A tyrosine on one of the target's helices sits at the heart of this site, with more tyrosines to one side and glutamates and leucines to the other. The target is an AAA family ATPase from Gammaproteobacteria, possibly a single domain of it, and the binder is a nanobody.

Target sequence: MKILYIVRGPFGTGKTEFANTISENVVSCWDYYARYGKNKYDEKLKSHADEYCRESVLNLMQENVDKIVVTNSFSKNSDLDYFYQISKNHGYDVFSLFMDNKDSTKYKRDAPEDVVLKQIINLKNNIAFHQSF

Starting binder: QVQLQESGGGLVQPGGSLRLSCAASGSISDRDSMGWYRQTPGNQRELVATIIFGIRIRYADSLKGRFTISRENAENTVYLQMNSLKPEDTAIYYCKYSEFRGSLRPEEYWGQGTQVTVSS

Co-folded model of the target and the binder:
Amino acid sequence: MKILYIVRGPFGTGKTEFANTISENVVSCWDYYARYGKNKYDEKLKSHADEYCRESVLNLMQENVDKIVVTNSFSKNSDLDYFYQISKNHGYDVFSLFMDNKDSTKYKRDAPEDVVLKQIINLKNNIAFHQSF
Amino acid sequence: QVQLQESGGGLVQPGGSLRLSCAASGSISDRDSMGWYRQTPGNQRELVATIIFGIRIRYADSLKGRFTISRENAENTVYLQMNSLKPEDTAIYYCKYSEFRGSLRPEEYWGQGTQVTVSS
């Protein structure tokens, strides 16, 4: 069964740790910062980190991998558009999950607090159900 | 405009080893993936191994433990170390380079292929 799980949440909420409980096929956008950013958030690297995530998920879909998990802040709904499109093109069902975590010190990422705050604000503003009742 | 030069194929006995290499030249990007695919007559090309952005390595499940992909960024060269070769590994091995530009379909470049033959 071909599924993409999109795990959304501010940096430091344990998205990747949770994702590893779902599948071995985890694409973490933070891996780009780990590799090329000395394990620190860097705004100059953000576009490349996001591209890394997009290409890695596409590669897994082209190989018909059953369960794929992608983690990033995904703080705006528009951040998901690419993934919905490739999922449609490759026959994947998509589930979007929001991570909230009270224990912020256990999974802390090296990112500026204003960046994390913007992610939180954006996520709060992007909770919507599109069904008309 | 990317050109790929493959080498290292040939004839080997079962249990033997080969090392394939693929040198990329031209408009090389750090936003790329390189990999190896193989094809037998009458079948589609199948994944052997990929390395994406120098970070994510993936192998076909059936080949884990016998094959290792590596990349030399200074030389823009990807390698495939193939150990414990079996007759079913006989195929044409193709190098692939793809450059992701945020599109639904990245720019893809393929080598001409190199024949690997494992004869009993």

Every structure and binding outcome here is computed, not observed. Numbering runs sequentially along each chain rather than by an antibody scheme.

That central tyrosine is the target's Y52. The binder's CDR2 loop starts out gathered around it, while CDR3 reaches toward target Y82. Each trial edits the parent sequence, meaning the best design so far.

## Trial 1

True or false: a variant with F to N at position 53, L to Y at position 104 and R to E at position 105 binds about as well as the parent sequence?

Result: False; it is predicted to bind better and becomes the parent sequence. Binder Y104 keeps the leucine's contacts with target Y82 and Q85 and adds I86, plausibly covering more of that helix. Binder N53 retains a backbone hydrogen bond to target Y36 and contact with Y52, but gives up the ring's other packing. Position 105 has no lasting contact either way. No single edit can take the credit.

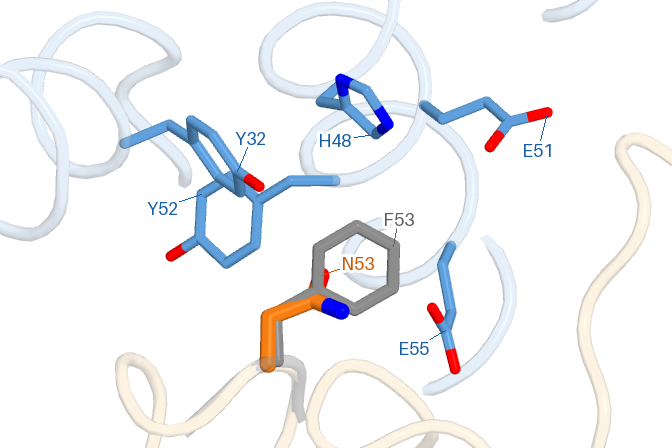
F to N at position 53, with the old side chain gray, the new one orange, and target Y32, E51, Y52 and E55 blue. Here and below, any dashes link polar atoms that lie close in one sampled model; the text goes by what most predictions agree on, which may be fewer bonds.

## Trial 2

What would you anticipate from R to I at position 31, S to L at position 103 and Y to R at position 104?

Result: A steep predicted decline, with no reliable placement on the target. Isoleucine cannot reproduce the arginine's hydrogen bond to target Y32, and a charge at binder position 104 may suit target Y82 and I86 poorly.

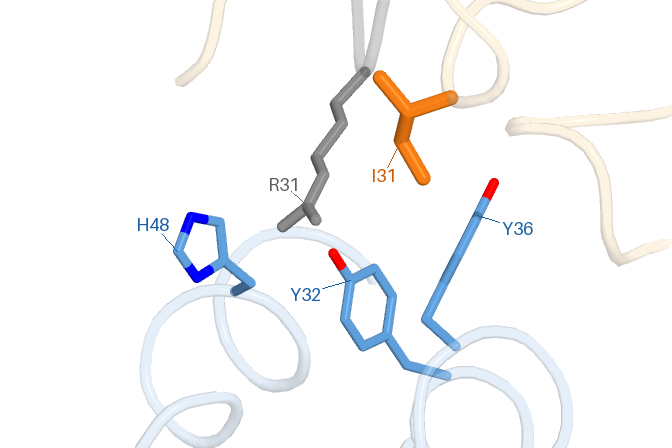
R to I at position 31, with target Y32, Y36 and H48.

## Trial 3

Might R to L at position 31, I to P at position 52 and I to T at position 55 make this a weaker binder?

Result: Yes, far weaker by prediction, and its position becomes uncertain. In the parent sequence, both isoleucines lie against target Y52 and its neighbours. Proline may distort CDR2, while threonine offers less nonpolar surface.

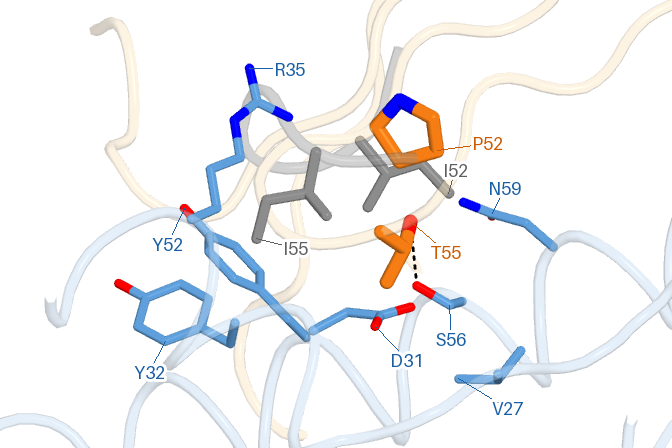
I to T at position 55 and I to P at position 52, with target Y32, R35, Y52 and N59.

## Trial 4

With R to H at position 58, F to I at position 100 and Y to R at position 104, would binding suffer?

Result: Yes, modelled binding suffers. Binder R104 leaves target Y82, Q85 and I86 and only grazes R54. Binder I100 shifts toward target Y32 and H48, abandoning L58 and Y82, while binder H58 keeps the arginine's partners. CDR3 slipping off its hydrophobic patch is a likely cause.

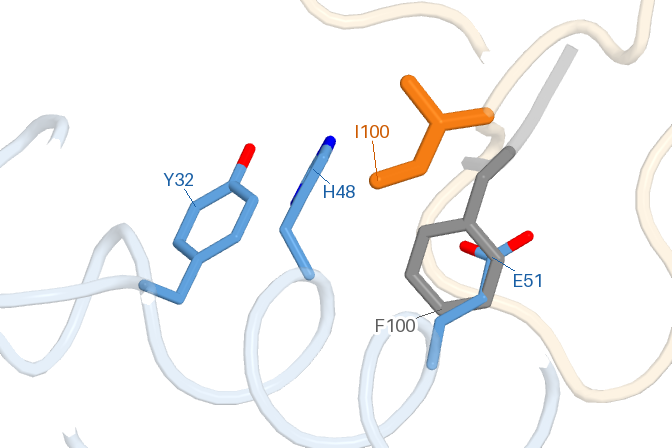
F to I at position 100, with the old binder overlaid on the new pose beside target Y32, H48 and E51.

## Trial 5

Do I to V at position 55, G to R at position 102 and P to G at position 106 undermine what the parent sequence does well?

Result: Yes, severely in the prediction, which finds no convincing bound arrangement. Valine may underfill the space among target Y32, Y36 and Y52. The other edits could reshape CDR3, and they remove the proline resting on target L58.

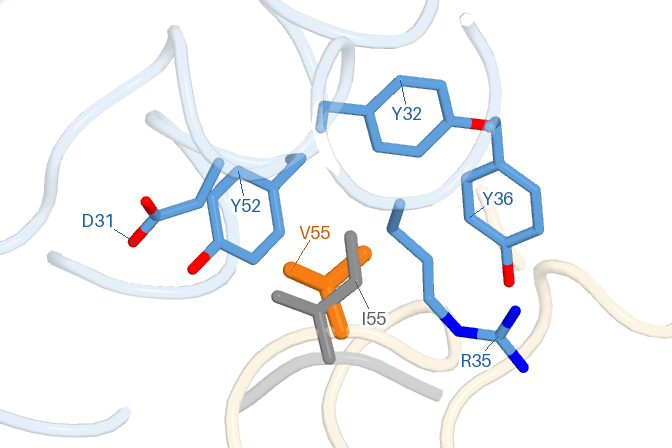
I to V at position 55, with target D31, Y32, R35, Y36 and Y52.

## Trial 6

Do R to Q at position 31, R to N at position 58 and R to N at position 101 leave the target more firmly bound?

Result: No, about as firmly by computation, so the parent sequence stays. Binder Q31 preserves the hydrogen bond to target Y32. Binder N58 trades contact with target L60 and E63 for a hydrogen bond to N59, and position 101 still only brushes target E51. None of these arginines appears essential.

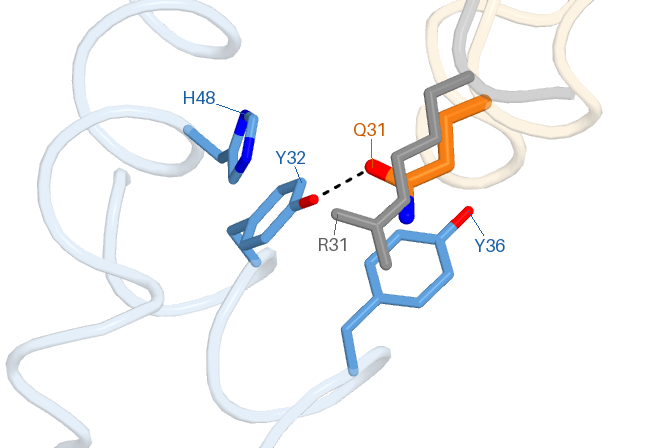
R to Q at position 31, with target Y32, Y36 and H48.

## Trial 7

True or false: I to A at position 52, F to H at position 100 and Y to F at position 104 leave binding about equal?

Result: False; predicted binding is far worse. Binder A52 scarcely reaches the helix where isoleucine met target Y52, E55, S56 and N59. Binder H100 gains a hydrogen bond to target N59 but loses L58 and Y82, among others, and binder F104 loses target I86. Thinner hydrophobic packing probably contributes.

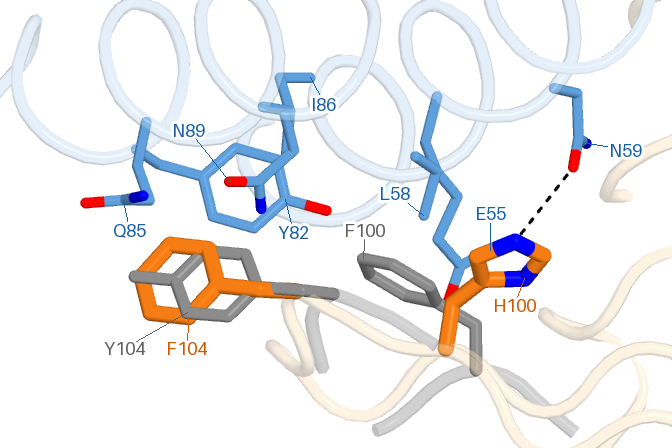
F to H at position 100 and Y to F at position 104, with target E55, N59, Y82 and I86.

## Trial 8

What would you expect from G to S at position 54, R to F at position 56 and R to E at position 58?

Result: A large computed decline, without a trustworthy structure. Phenylalanine cannot donate the arginine's hydrogen bond to the backbone of target V26, and binder E58 may repel target E63. Serine might also strain the loop where the glycine's backbone bonds to target R35.

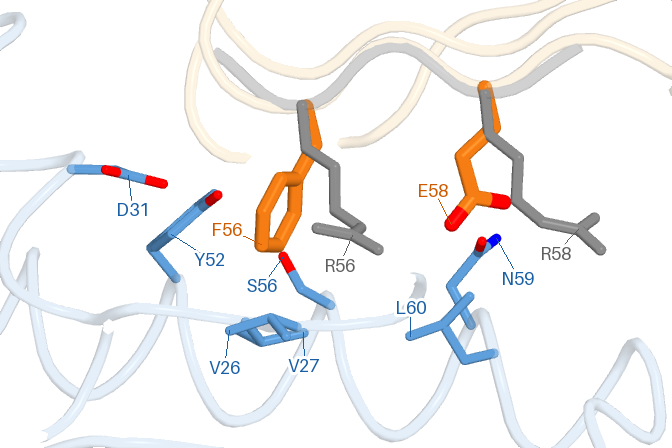
R to F at position 56 and R to E at position 58, overlaid on the earlier pose near target V26, Y52 and L60.

## Trial 9

Could R to H at position 31, Y to F at position 104 and P to K at position 106 weaken the binder?

Result: Yes, it is predicted to be much weaker. Binder K106 exchanges the proline's contact with target L58 for a hydrogen bond to Q62. Binder H31 moves from target Y32 to H48 and E51, binder F104 keeps the tyrosine's partners, and binder S33 loses its bond to target E55. These shifts do not readily explain so large a drop.

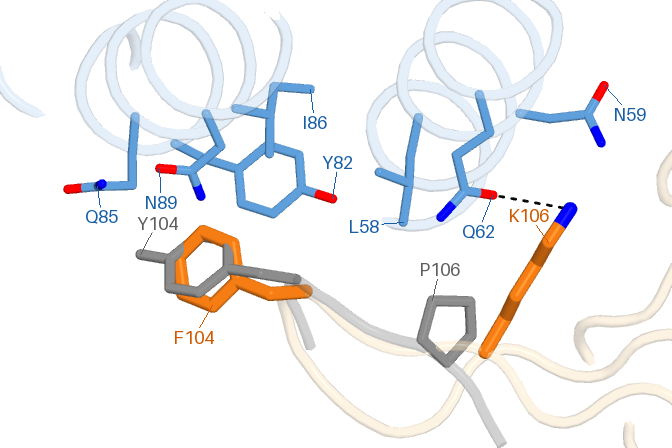
Y to F at position 104 and P to K at position 106, with target L58, Q62, Y82 and I86.

## Trial 10

Would binding suffer with N to S at position 53, F to Y at position 100 and Y to I at position 104?

Result: No, it is expected to hold roughly steady, and the parent sequence stays. Binder S53 keeps the backbone bond to target Y36. Binder I104 loses target I86 but forms a backbone hydrogen bond to Y82, perhaps replacing the one binder S103 loses. Binder Y100 retains only target E51 and E55, so the phenylalanine's wider reach seems dispensable here.

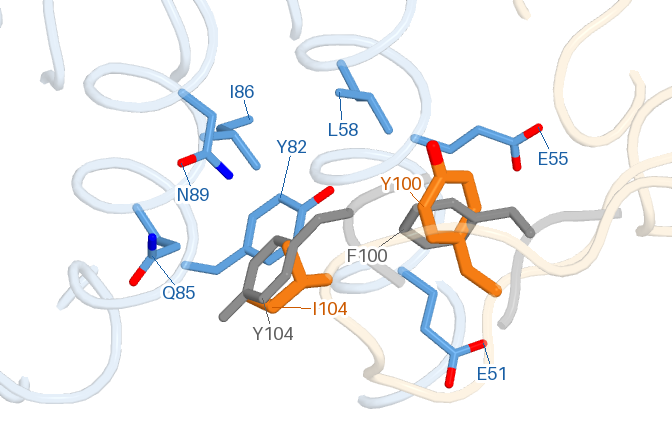
F to Y at position 100 and Y to I at position 104, with target E51, E55, Y82 and Q85.

## Trial 11

Do R to H at position 58, F to L at position 100 and S to Y at position 103 undermine the parent sequence's hold?

Result: Yes, predicted binding declines. Binder Y103 makes its backbone bond to target E51 instead of Y82, and neighbouring Y104 loses target Q85 and I86. Binder L100 touches only target E51 and E55, and binder H58 loses target L60. The displaced CDR3 tip may be the main cost.

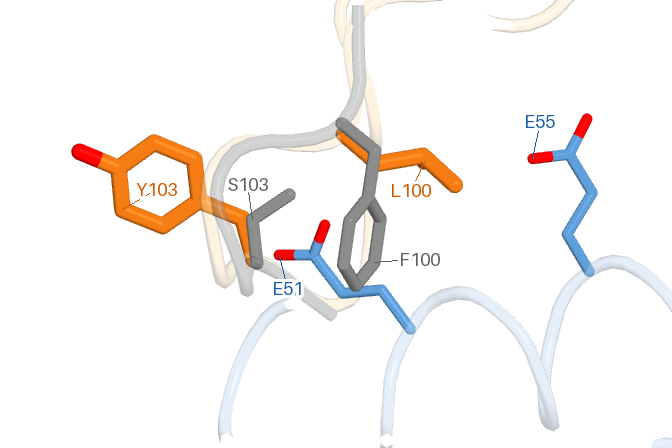
F to L at position 100 and S to Y at position 103, with the old binder overlaid on the new pose beside target E51 and E55.

## Trial 12

Is the target held more firmly after I to R at position 52, F to I at position 100 and Y to F at position 104?

Result: No, far less firmly by prediction, and no dependable complex emerges. A long, charged arginine may not fit where binder I52 nestles against the target helix, though the other edits could share the blame.

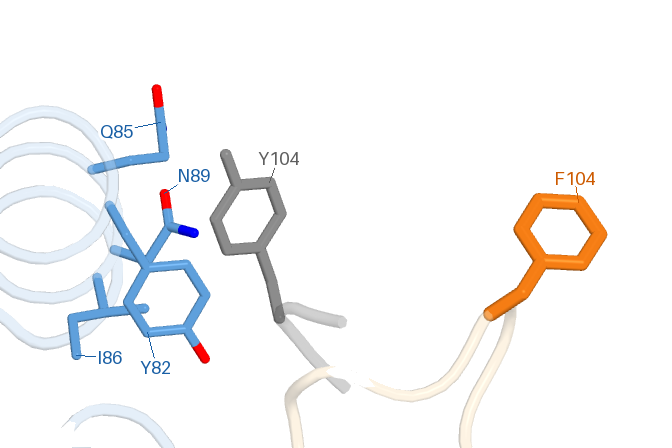
Y to F at position 104, overlaid on the earlier pose near target Y82, Q85, I86 and N89.

## Trial 13

True or false: a variant with R to Y at position 31, F to L at position 100 and Y to F at position 104 matches the parent sequence?

Result: False; modelled binding is worse. Binder Y31 bonds to target H48 instead of Y32, while binder L100 keeps most of the phenylalanine's contacts. Binder F104 loses target I86 and binder S103 its bond to target Y82, which suggests a less settled CDR3.

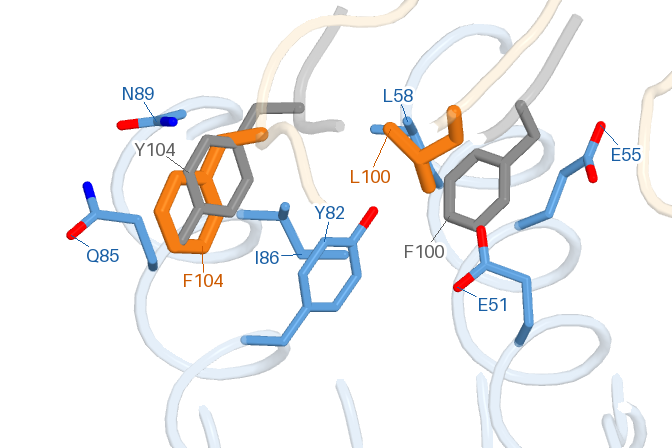
F to L at position 100 and Y to F at position 104, with target E55, L58, Y82 and I86.

## Trial 14

What do you anticipate from I to L at position 55, R to K at position 101 and S to V at position 103?

Result: A predicted decline. Binder L55 no longer reaches target Y36, and binder I52 parts from target Y52. Contacts at positions 101 and 103 are unchanged, hinting that isoleucine's shape at position 55 matters beyond its hydrophobicity.

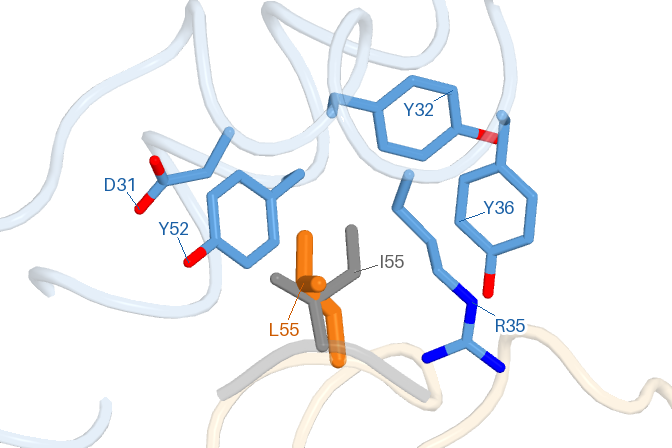
I to L at position 55, with target D31, Y32, R35, Y36 and Y52.

## Trial 15

Might R to H at position 31, R to K at position 56 and P to I at position 106 make a weaker binder?

Result: Not weaker; it is predicted to be stronger and becomes the parent sequence. Binder I106 keeps target L58 and adds N59 and Q62. Binder K56 leaves target Y52 but bonds to the backbone of E24 as well as V26. Binder H31 moves off target Y32 and, along with binder N53, hydrogen bonds to target E55, while binder S33 lets go. Broader packing and new polar contacts may both help.

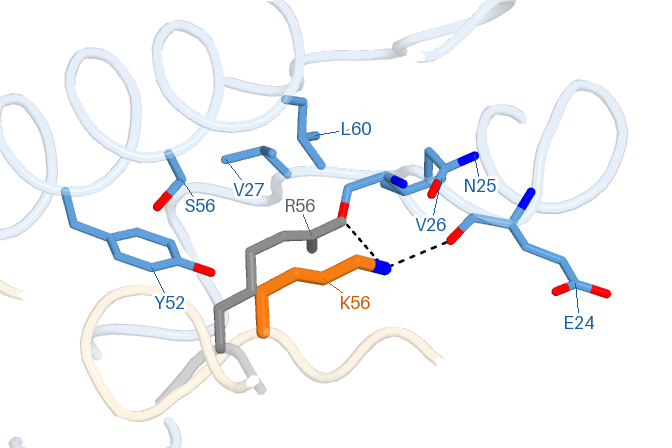
R to K at position 56, with target E24, N25, V26 and Y52.

## What the predictions favor

The best design carries the edits of trials 1 and 15 and is predicted to bind far better than the start, although confidence in its interface is only moderate.

Final binder: QVQLQESGGGLVQPGGSLRLSCAASGSISDHDSMGWYRQTPGNQRELVATIINGIKIRYADSLKGRFTISRENAENTVYLQMNSLKPEDTAIYYCKYSEFRGSYEIEEYWGQGTQVTVSS

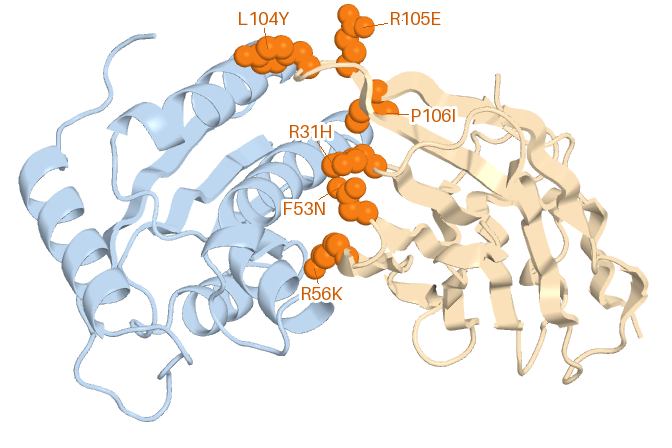
The final complex, with the target pale blue, the binder pale orange and side chains that differ from the start as orange spheres.

Because edits come in groups, each preference is an inference. In the binder's CDR2, the predictions favor isoleucine at position 52, against target S56, N59 and L60, and at position 55, among target Y32, Y36 and Y52. A small polar residue suits position 53, and a long hydrogen bond donor such as lysine at position 56 suits the target's exposed backbone. Position 31 accepts several polar side chains, though histidine there appears in both a gain and a loss.

In CDR3, they favor phenylalanine or tyrosine at position 100 beside target E55, serine at 103, tyrosine or perhaps isoleucine at 104 against target Y82, and isoleucine at 106 over target L58. They discourage replacing either CDR2 isoleucine, putting a positive charge at binder position 104 or 106, and placing an acid at position 58 near target E63. Phenylalanine at position 104 also deserves caution, since every variant carrying it is predicted to bind worse.